Engineer: What surface of the target does the binder cover?

Analyst: A stretch of strands and loops, with aromatic side chains among charged ones, on a bacterial large polyvalent protein associated domain-containing protein. Every structure and binding effect here is computed from modelled interfaces, not measured.

Engineer: The target sequence is: MAYVSKERKAAVVPNIKKVLKKYGVKGTVKVEHHATLCVTLRKIPVGLFPENQTREESHRDVNVYHIDTHYQDRARDFLSELLDAMKGEEWYDRSDAQYDHFDTAWYNSIRIGEWNKAPELV

The starting minibinder, our first working design, is: SEEKEYQKIKEKYYQPKLGLQELQFRTHHKIKYYKKKLKKSKDGKERKKYKKLIKLYTKLAKIAEKIQKILSKIRSILKQIRAEFGFKDDDDQ

This is the structural model for those sequences.
Amino acid sequence: MAYVSKERKAAVVPNIKKVLKKYGVKGTVKVEHHATLCVTLRKIPVGLFPENQTREESHRDVNVYHIDTHYQDRARDFLSELLDAMKGEEWYDRSDAQYDHFDTAWYNSIRIGEWNKAPELV
Amino acid sequence: SEEKEYQKIKEKYYQPKLGLQELQFRTHHKIKYYKKKLKKSKDGKERKKYKKLIKLYTKLAKIAEKIQKILSKIRSILKQIRAEFGFKDDDDQ
């Protein structure tokens, strides 16, 4: 069963913050319902994402399984590095669909702004 | 109490949210699996079956993304209700 403690979050926060700083992004890190590590992007440099992905009415849930196909260039690089930092050394995916075995340490979620609060473009 | 009812509603949000995360996770692995089977398959009937399964799981993944957007709206509204009453966010939400 997927589970992430507040202690596990604290262990990966420094690496998350390092990636955010590298790309000039600001955001928050939270645990949701003990199972999901969530990063919400609140301030994003102009030009990191295409404008239509940061507009006021279009908050966006990043599909972490399709970063390479949904995002391009520096946005793709940023999100991939961010996801790697969210995983750290203790994250695992031990799934084997051949045997209907599905097992991951915890879920990761990335949000570009929130439903009624677009990220600030800086 | 108002806070007790809010917590009950918040729990009713988390049940489907967690189920959707599991659905997306399992669907991701099913798509990967049948793509591997398709790459190795040389039998025309098998290949046709694998292509159909990949298409169906891909459609399921796309529908799950739409549901995720709706859940994100519910989450945001719940946060606004919490803020309106001044309830603390104890779950590191």
């Amino acid at each position: 069963m997927a589970y992430v403690s507040k202690e596990r979050k604290a262990a990966v926060v420094p690496n998350i913050k390092k990636v955010l700083k590298k790309y000039g992004v600001k955001g928050t890190v939270k645990v949701e319902h003990h199972a999901t590590l969530c990063v919400t992007l609140r301030k994003i440099p102009v030009g990191l994402f295409p404008e239509n992905q940061t507009r006021e009415e279009s908050h966006r849930d990043v599909n972490v399984y399709h970063i390479d196909t949904h995002y391009q260039d520096r946005a793709r690089d940023f999100l991939s590095e961010l996801l790697d930092a969210m995983k750290g050394e203790e994250w695992y995916d031990r799934s084997d669909a051949q045997y209907d075995h599905f097992d991951t340490a915890w879920y990761n979620s990335i949000r570009i702004g929130e439903w009624n609060k677009a990220p600030e473009l800086v | 109490s108002e806070e007790k009812e809010y917590q009950k509603i918040k729990e009713k949000y988390y049940q489907p949210k967690l189920g959707l995360q599991e659905l997306q996770f399992r669907t991701h692995h099913k798509i990967k699996y049948y793509k591997k089977k398709l790459k190795k398959s040389k039998d025309g009937k098998e290949r046709k079956k694998y292509k159909k399964l990949i298409k169906l799981y891909t459609k399921l993944a796309k529908i799950a993304e739409k549901i995720q957007k709706i859940l994100s709206k519910i989450r945001s509204i719940l946060k606004q209700i919490r803020a309106e009453f001044g309830f603390k966010d104890d779950d590191d939400q």

Evaluate the effect of K17V+F25W+R75V on affinity.

Analyst: Predicted affinity falls sharply, and no reliable binding pose emerges. Originally, binder Phe25 in the first helix sits among target Tyr65, Phe102 and Tyr107. Binder Lys17 forms a salt bridge with target Glu32, and Arg75, in the binder's second helix, with Glu32 and Glu114. Valines cannot pair with acids and tryptophan may crowd the site, but the effects are inseparable.

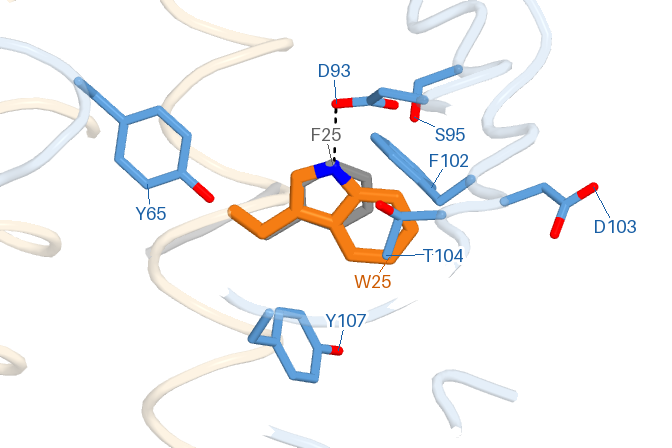
F25W beside target Tyr65, Phe102 and Tyr107, with the old side chain gray, the new one orange and target residues blue. The close-ups each come from a single predicted structure, whose polar contacts are dashed; the text goes by what most predictions agree on, which may be fewer bonds.

Engineer: Does the L18K+K30R+Q68L variant lose affinity?

Analyst: Yes, heavily, the prediction says, again with no dependable pose. Beforehand, binder Leu18 rests on target His33, binder Lys30 pairs with target Asp100, and binder Gln68 lies against target Asp61. Arginine keeps the charge, but the other swaps may mismatch polar and greasy surfaces.

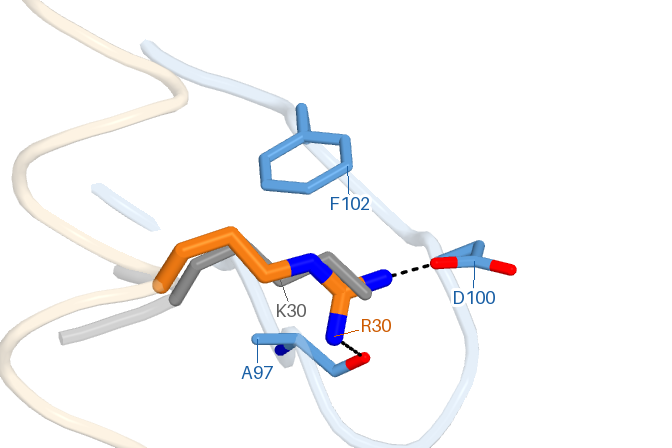
K30R near target Ala97, Asp100 and Phe102.

Engineer: What happens to binding if we go with Q68N?

Analyst: Predicted binding is roughly unchanged. The shorter amide hydrogen-bonds to target Asp61 instead of leaning on it, while binder Lys17 loses its salt bridge. The working design stays.

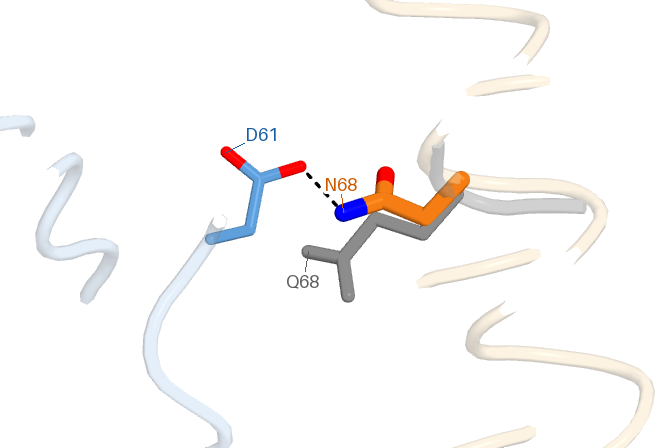
Q68N beside target Asp61.

Engineer: After K30S+Q68Y+R75Y, how well does it bind?

Analyst: Less well, by prediction. Binder Ser30 gives up the salt bridge to target Asp100, Tyr68 only grazes the target, and Tyr75 makes no lasting contact. The lost charge pairs are a plausible cause.

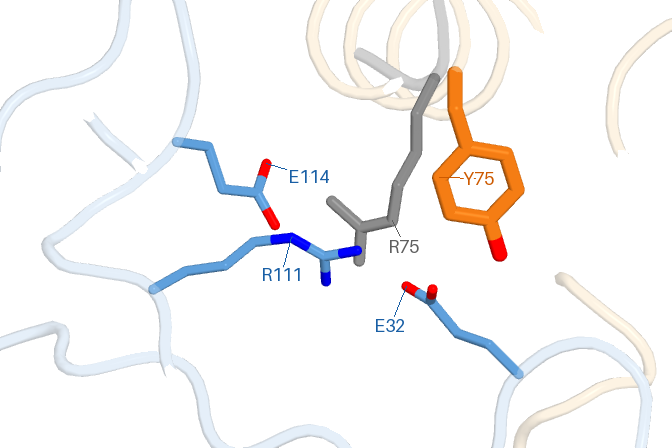
R75Y with target Glu32, Arg111 and Glu114.

Engineer: Would D90E hurt the binder's grip?

Analyst: No, it is expected to hold steady. Neither acid at this position in the binder's tail makes a stable contact. Binder Asp89 and Asp92 lose their salt bridges, suggesting that those matter little. We keep the working design.

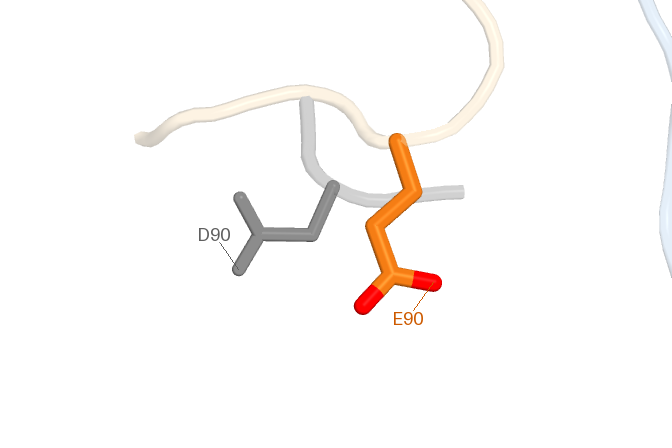
D90E, with no target residue close enough to draw.

Engineer: How does Y14F+Y33I+R75S affect affinity?

Analyst: Computed affinity drops steeply. Binder Phe14 still meets target His33, but Ile33 keeps only Ala97 of the target's Ala97 and Gln98. Binder Ser75 loses arginine's salt bridges, and Gln21 lets go of target Thr36. Position 75 is a suspect, though not isolated.

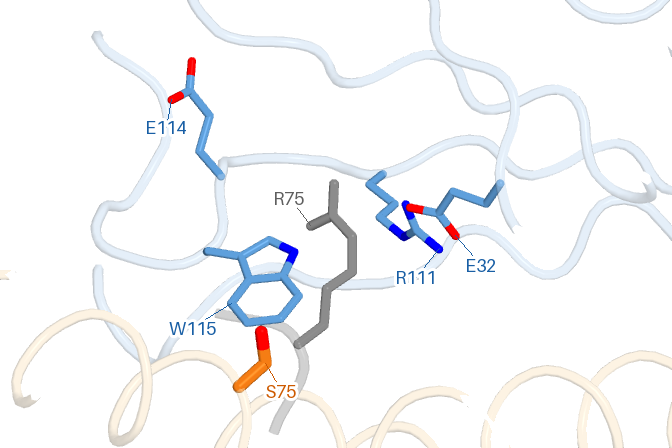
R75S with target Glu32, Arg111, Glu114 and Trp115.

Engineer: Does Q21N+F25N+R75Y cost affinity?

Analyst: Yes, the predicted loss is large, and no pose is trustworthy. The mutations remove the binder glutamine that hydrogen-bonds to target Thr36, the ring lying in the target's aromatic patch, and the arginine pairing with its glutamates. Any of these could contribute.

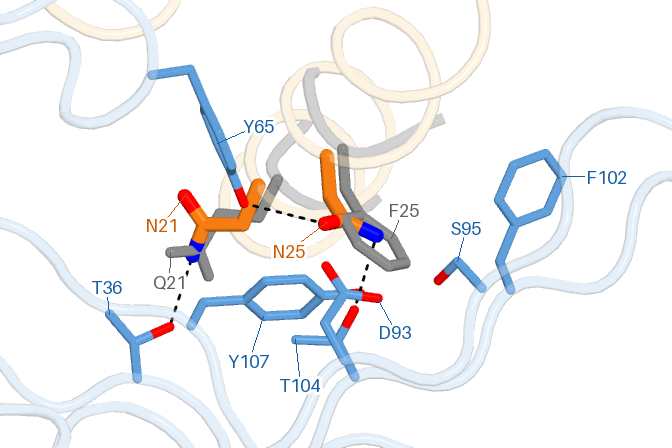
F25N and Q21N near target Thr36, Tyr65, Phe102 and Tyr107.

Engineer: What if we go with Q21E+Y33H+K69E?

Analyst: Modelled binding hardly moves. Binder Glu21, shaped like glutamine, keeps the hydrogen bond to target Thr36 and the packing on Tyr107. Binder His33 still covers target Ala97 and Gln98, and binder position 69 remains peripheral. Nothing is carried forward.

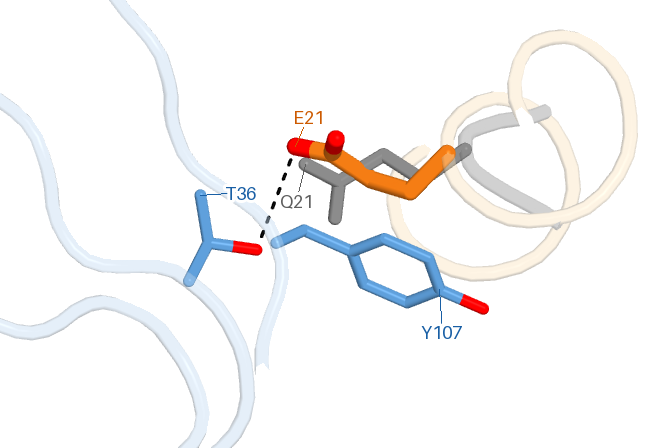
Q21E beside target Thr36 and Tyr107.

Engineer: After K69E alone, how well does it bind?

Analyst: Probably about as well as before, the model says. Both side chains only brush target Asp61, which may be why reversing the charge is tolerated. The working design stands.

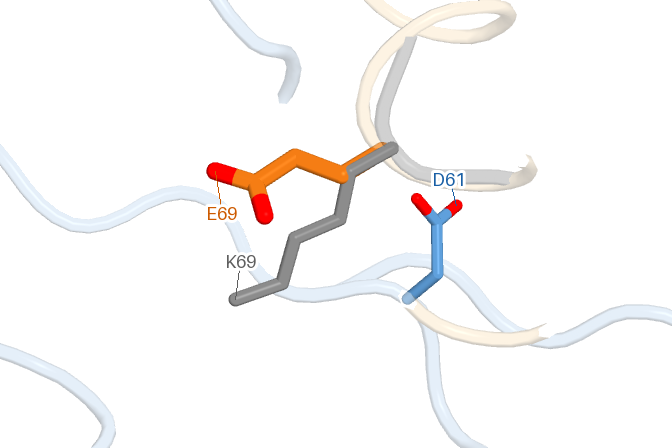
K69E near target Asp61.

Engineer: Would E22P+Y33P+S76D hurt its grip?

Analyst: Yes, severely in the prediction, which finds no convincing pose. Prolines lack the backbone hydrogen a helix needs, so they may distort the binder's first helix. Binder Ser76, which touched target Trp115 and hydrogen-bonded to Asn116, also becomes an acid near target Glu114.

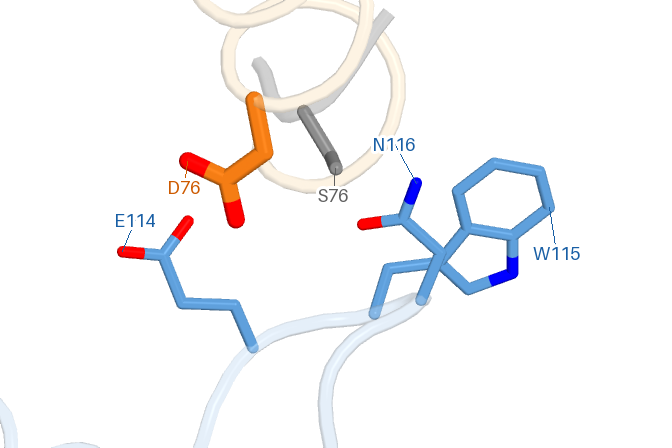
S76D, laid onto the earlier design's pose, near target Glu114, Trp115 and Asn116.

Engineer: Evaluate the effect of K30Y.

Analyst: Predicted affinity increases. The binder's lysine offered a salt bridge to target Asp100. Tyrosine hydrogen-bonds to that same acid and also lays its ring against target Ala97 and Phe102. It likely gains by serving both the polar and nonpolar parts of this loop. This becomes the working design.

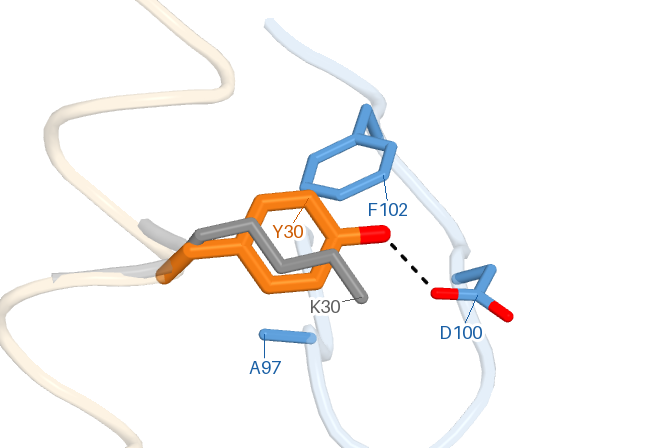
K30Y with target Ala97, Asp100 and Phe102.

Engineer: Does the K17L+F25K+Y33K variant lose affinity?

Analyst: Yes, a great deal, as computed. Binder Lys25 keeps target Tyr65 and Thr104 but loses Asp93, Phe102 and Tyr107. Binder Leu17 drops the salt bridge to target Glu32, while binder Lys33 preserves the old contacts. A flexible, charged chain is probably a poor substitute for the ring at 25, though it is not the only change.

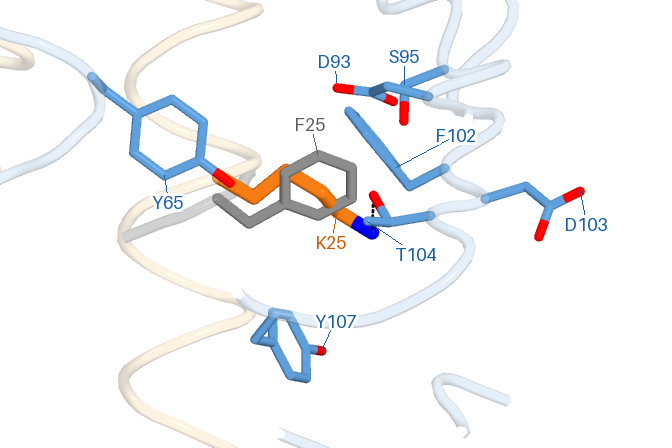
F25K among target Tyr65, Phe102, Thr104 and Tyr107.

Engineer: What happens with H28Y+A61D+E65D?

Analyst: Predicted binding improves. Binder Asp61 hydrogen-bonds to target Asn63, where alanine had no steady contact, and binder Asp65 keeps glutamate's bond to that asparagine. Binder Tyr28 rests on target Tyr65 as histidine did, and binder Gln24 joins it. Better coverage of this target loop may explain the gain, but no single mutation can claim it. All three enter the working design.

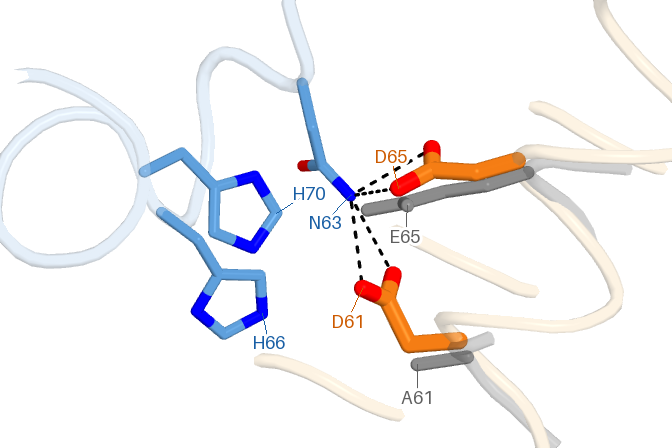
E65D and A61D near target Asn63, His66 and His70.

Engineer: After R75E, how well does it bind?

Analyst: Less well, according to the model. The binder's glutamate pairs with target Arg111, but it gives up the salt bridges to target Glu32 and Glu114 and puts a negative charge beside Glu32. This site appears to prefer a positive residue despite Arg111, consistent with the earlier candidates that replaced Arg75.

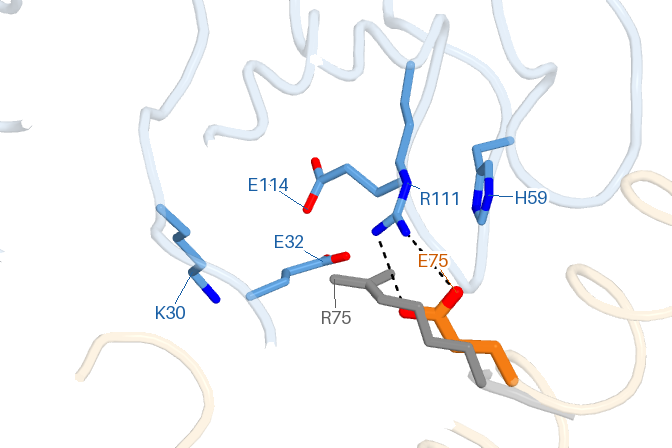
R75E with target Glu32, Arg111 and Glu114.

Engineer: Would Q68K+K69N+S72N hurt its grip?

Analyst: Yes, it is predicted to weaken. Binder Asn69 settles against target His59, Asn72 hydrogen-bonds to target Asp61, and Lys68 stays marginal. Elsewhere, binder Arg75 stops packing on target Arg111. The new local contacts do not explain the decline.

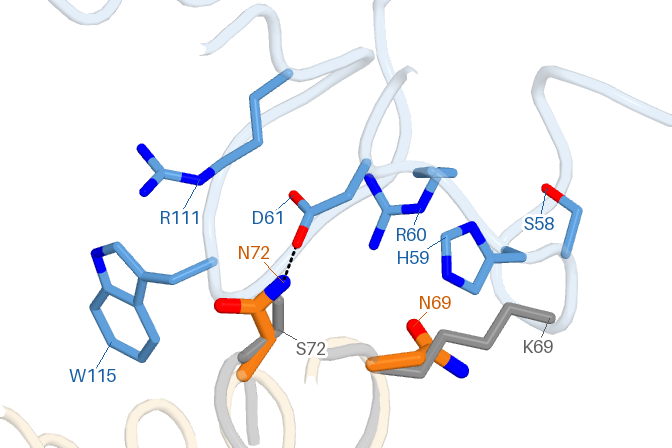
S72N and K69N near target His59, Arg60 and Asp61.

Engineer: Evaluate Q15E+Q24T+Q68K.

Analyst: Expected affinity decreases. Binder position 15 stays out of contact, Thr24 still meets target Tyr65, and Lys68 just skims target Asp61. Binder Glu11 loses target His33, and binder Arg75 again comes off target Arg111. Q68K is shared with the previous candidate, which is suggestive but not proof.

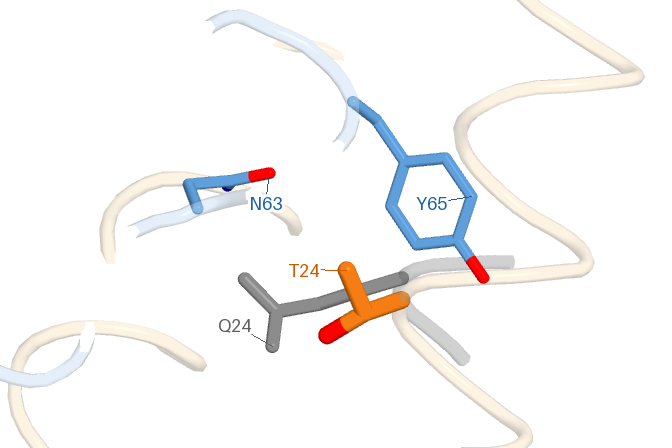
Q24T near target Asn63 and Tyr65.

Engineer: Does K69N alone lose affinity?

Analyst: No, predicted affinity is preserved. Where lysine hardly reached the target, asparagine touches target Arg60 and hydrogen-bonds to the backbone of target Asp61, with no clear benefit. The earlier loss involving K69N therefore more likely reflects Q68K, S72N or the combination. The working design is unchanged.

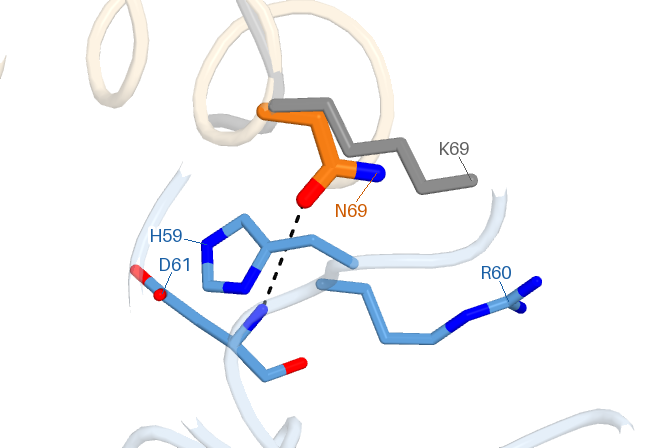
K69N with target His59, Arg60 and Asp61.

Engineer: What happens if we go with F25E?

Analyst: Predicted binding gets much weaker. The binder's glutamate hydrogen-bonds to target Ser95, Thr104 and Tyr107, but loses Phe102 and sits near the like charge of target Asp93. Those bonds apparently cannot repay burying a charge and removing the ring. Every candidate replacing Phe25 fares far worse, and this one isolates the position.

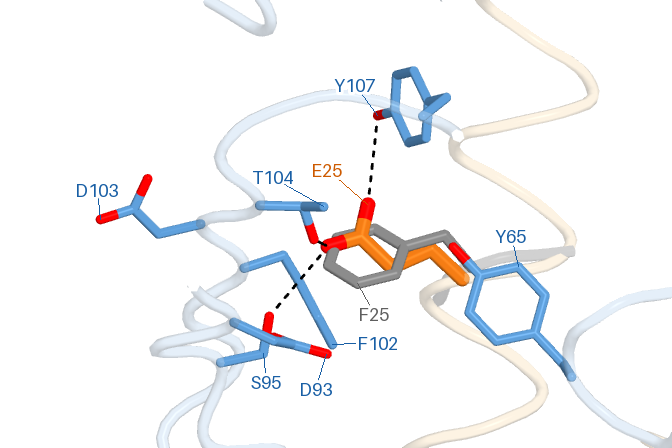
F25E among target Asp93, Ser95, Phe102, Thr104 and Tyr107.

Engineer: Which design is best overall?

Analyst: The one carrying K30Y and H28Y+A61D+E65D. It is predicted to bind better than the start, with a confidently modelled interface. Its sequence is: SEEKEYQKIKEKYYQPKLGLQELQFRTYHYIKYYKKKLKKSKDGKERKKYKKLIKLYTKLDKIADKIQKILSKIRSILKQIRAEFGFKDDDDQ

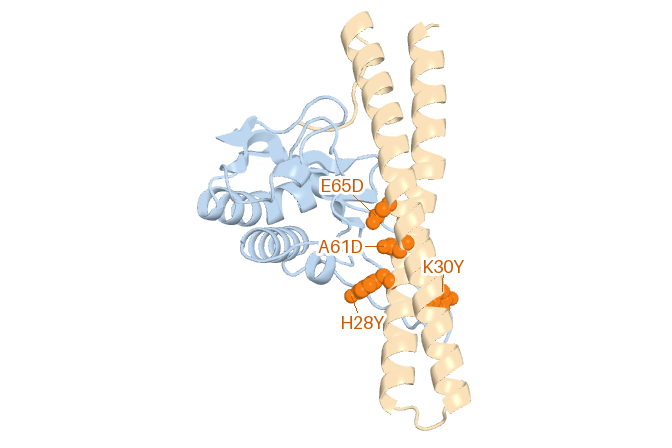
The final complex, with the target pale blue, the binder pale orange and side chains that differ from the start as orange spheres.

Engineer: So what does this target want from a binder?

Analyst: The predictions favor phenylalanine at binder position 25, amid target Tyr65, Phe102 and Tyr107, and arginine at binder 75, pairing with target Glu32 and Glu114. At binder 30 they favor tyrosine, which combines packing with a hydrogen bond to target Asp100. As a group, they favor binder aspartates at 61 and 65 facing target Asn63, with binder Tyr28 against target Tyr65. Glutamine or glutamate at binder 21 keeps the bond to target Thr36, while binder 69 and 90 tolerate the swaps tried.

They argue against acids at binder 25 or 75 and, less certainly because other mutations came along, against other replacements there, lysine at 68 and prolines in the first helix. An extra hydrogen bond alone does not assure better predicted binding, especially when it costs aromatic packing.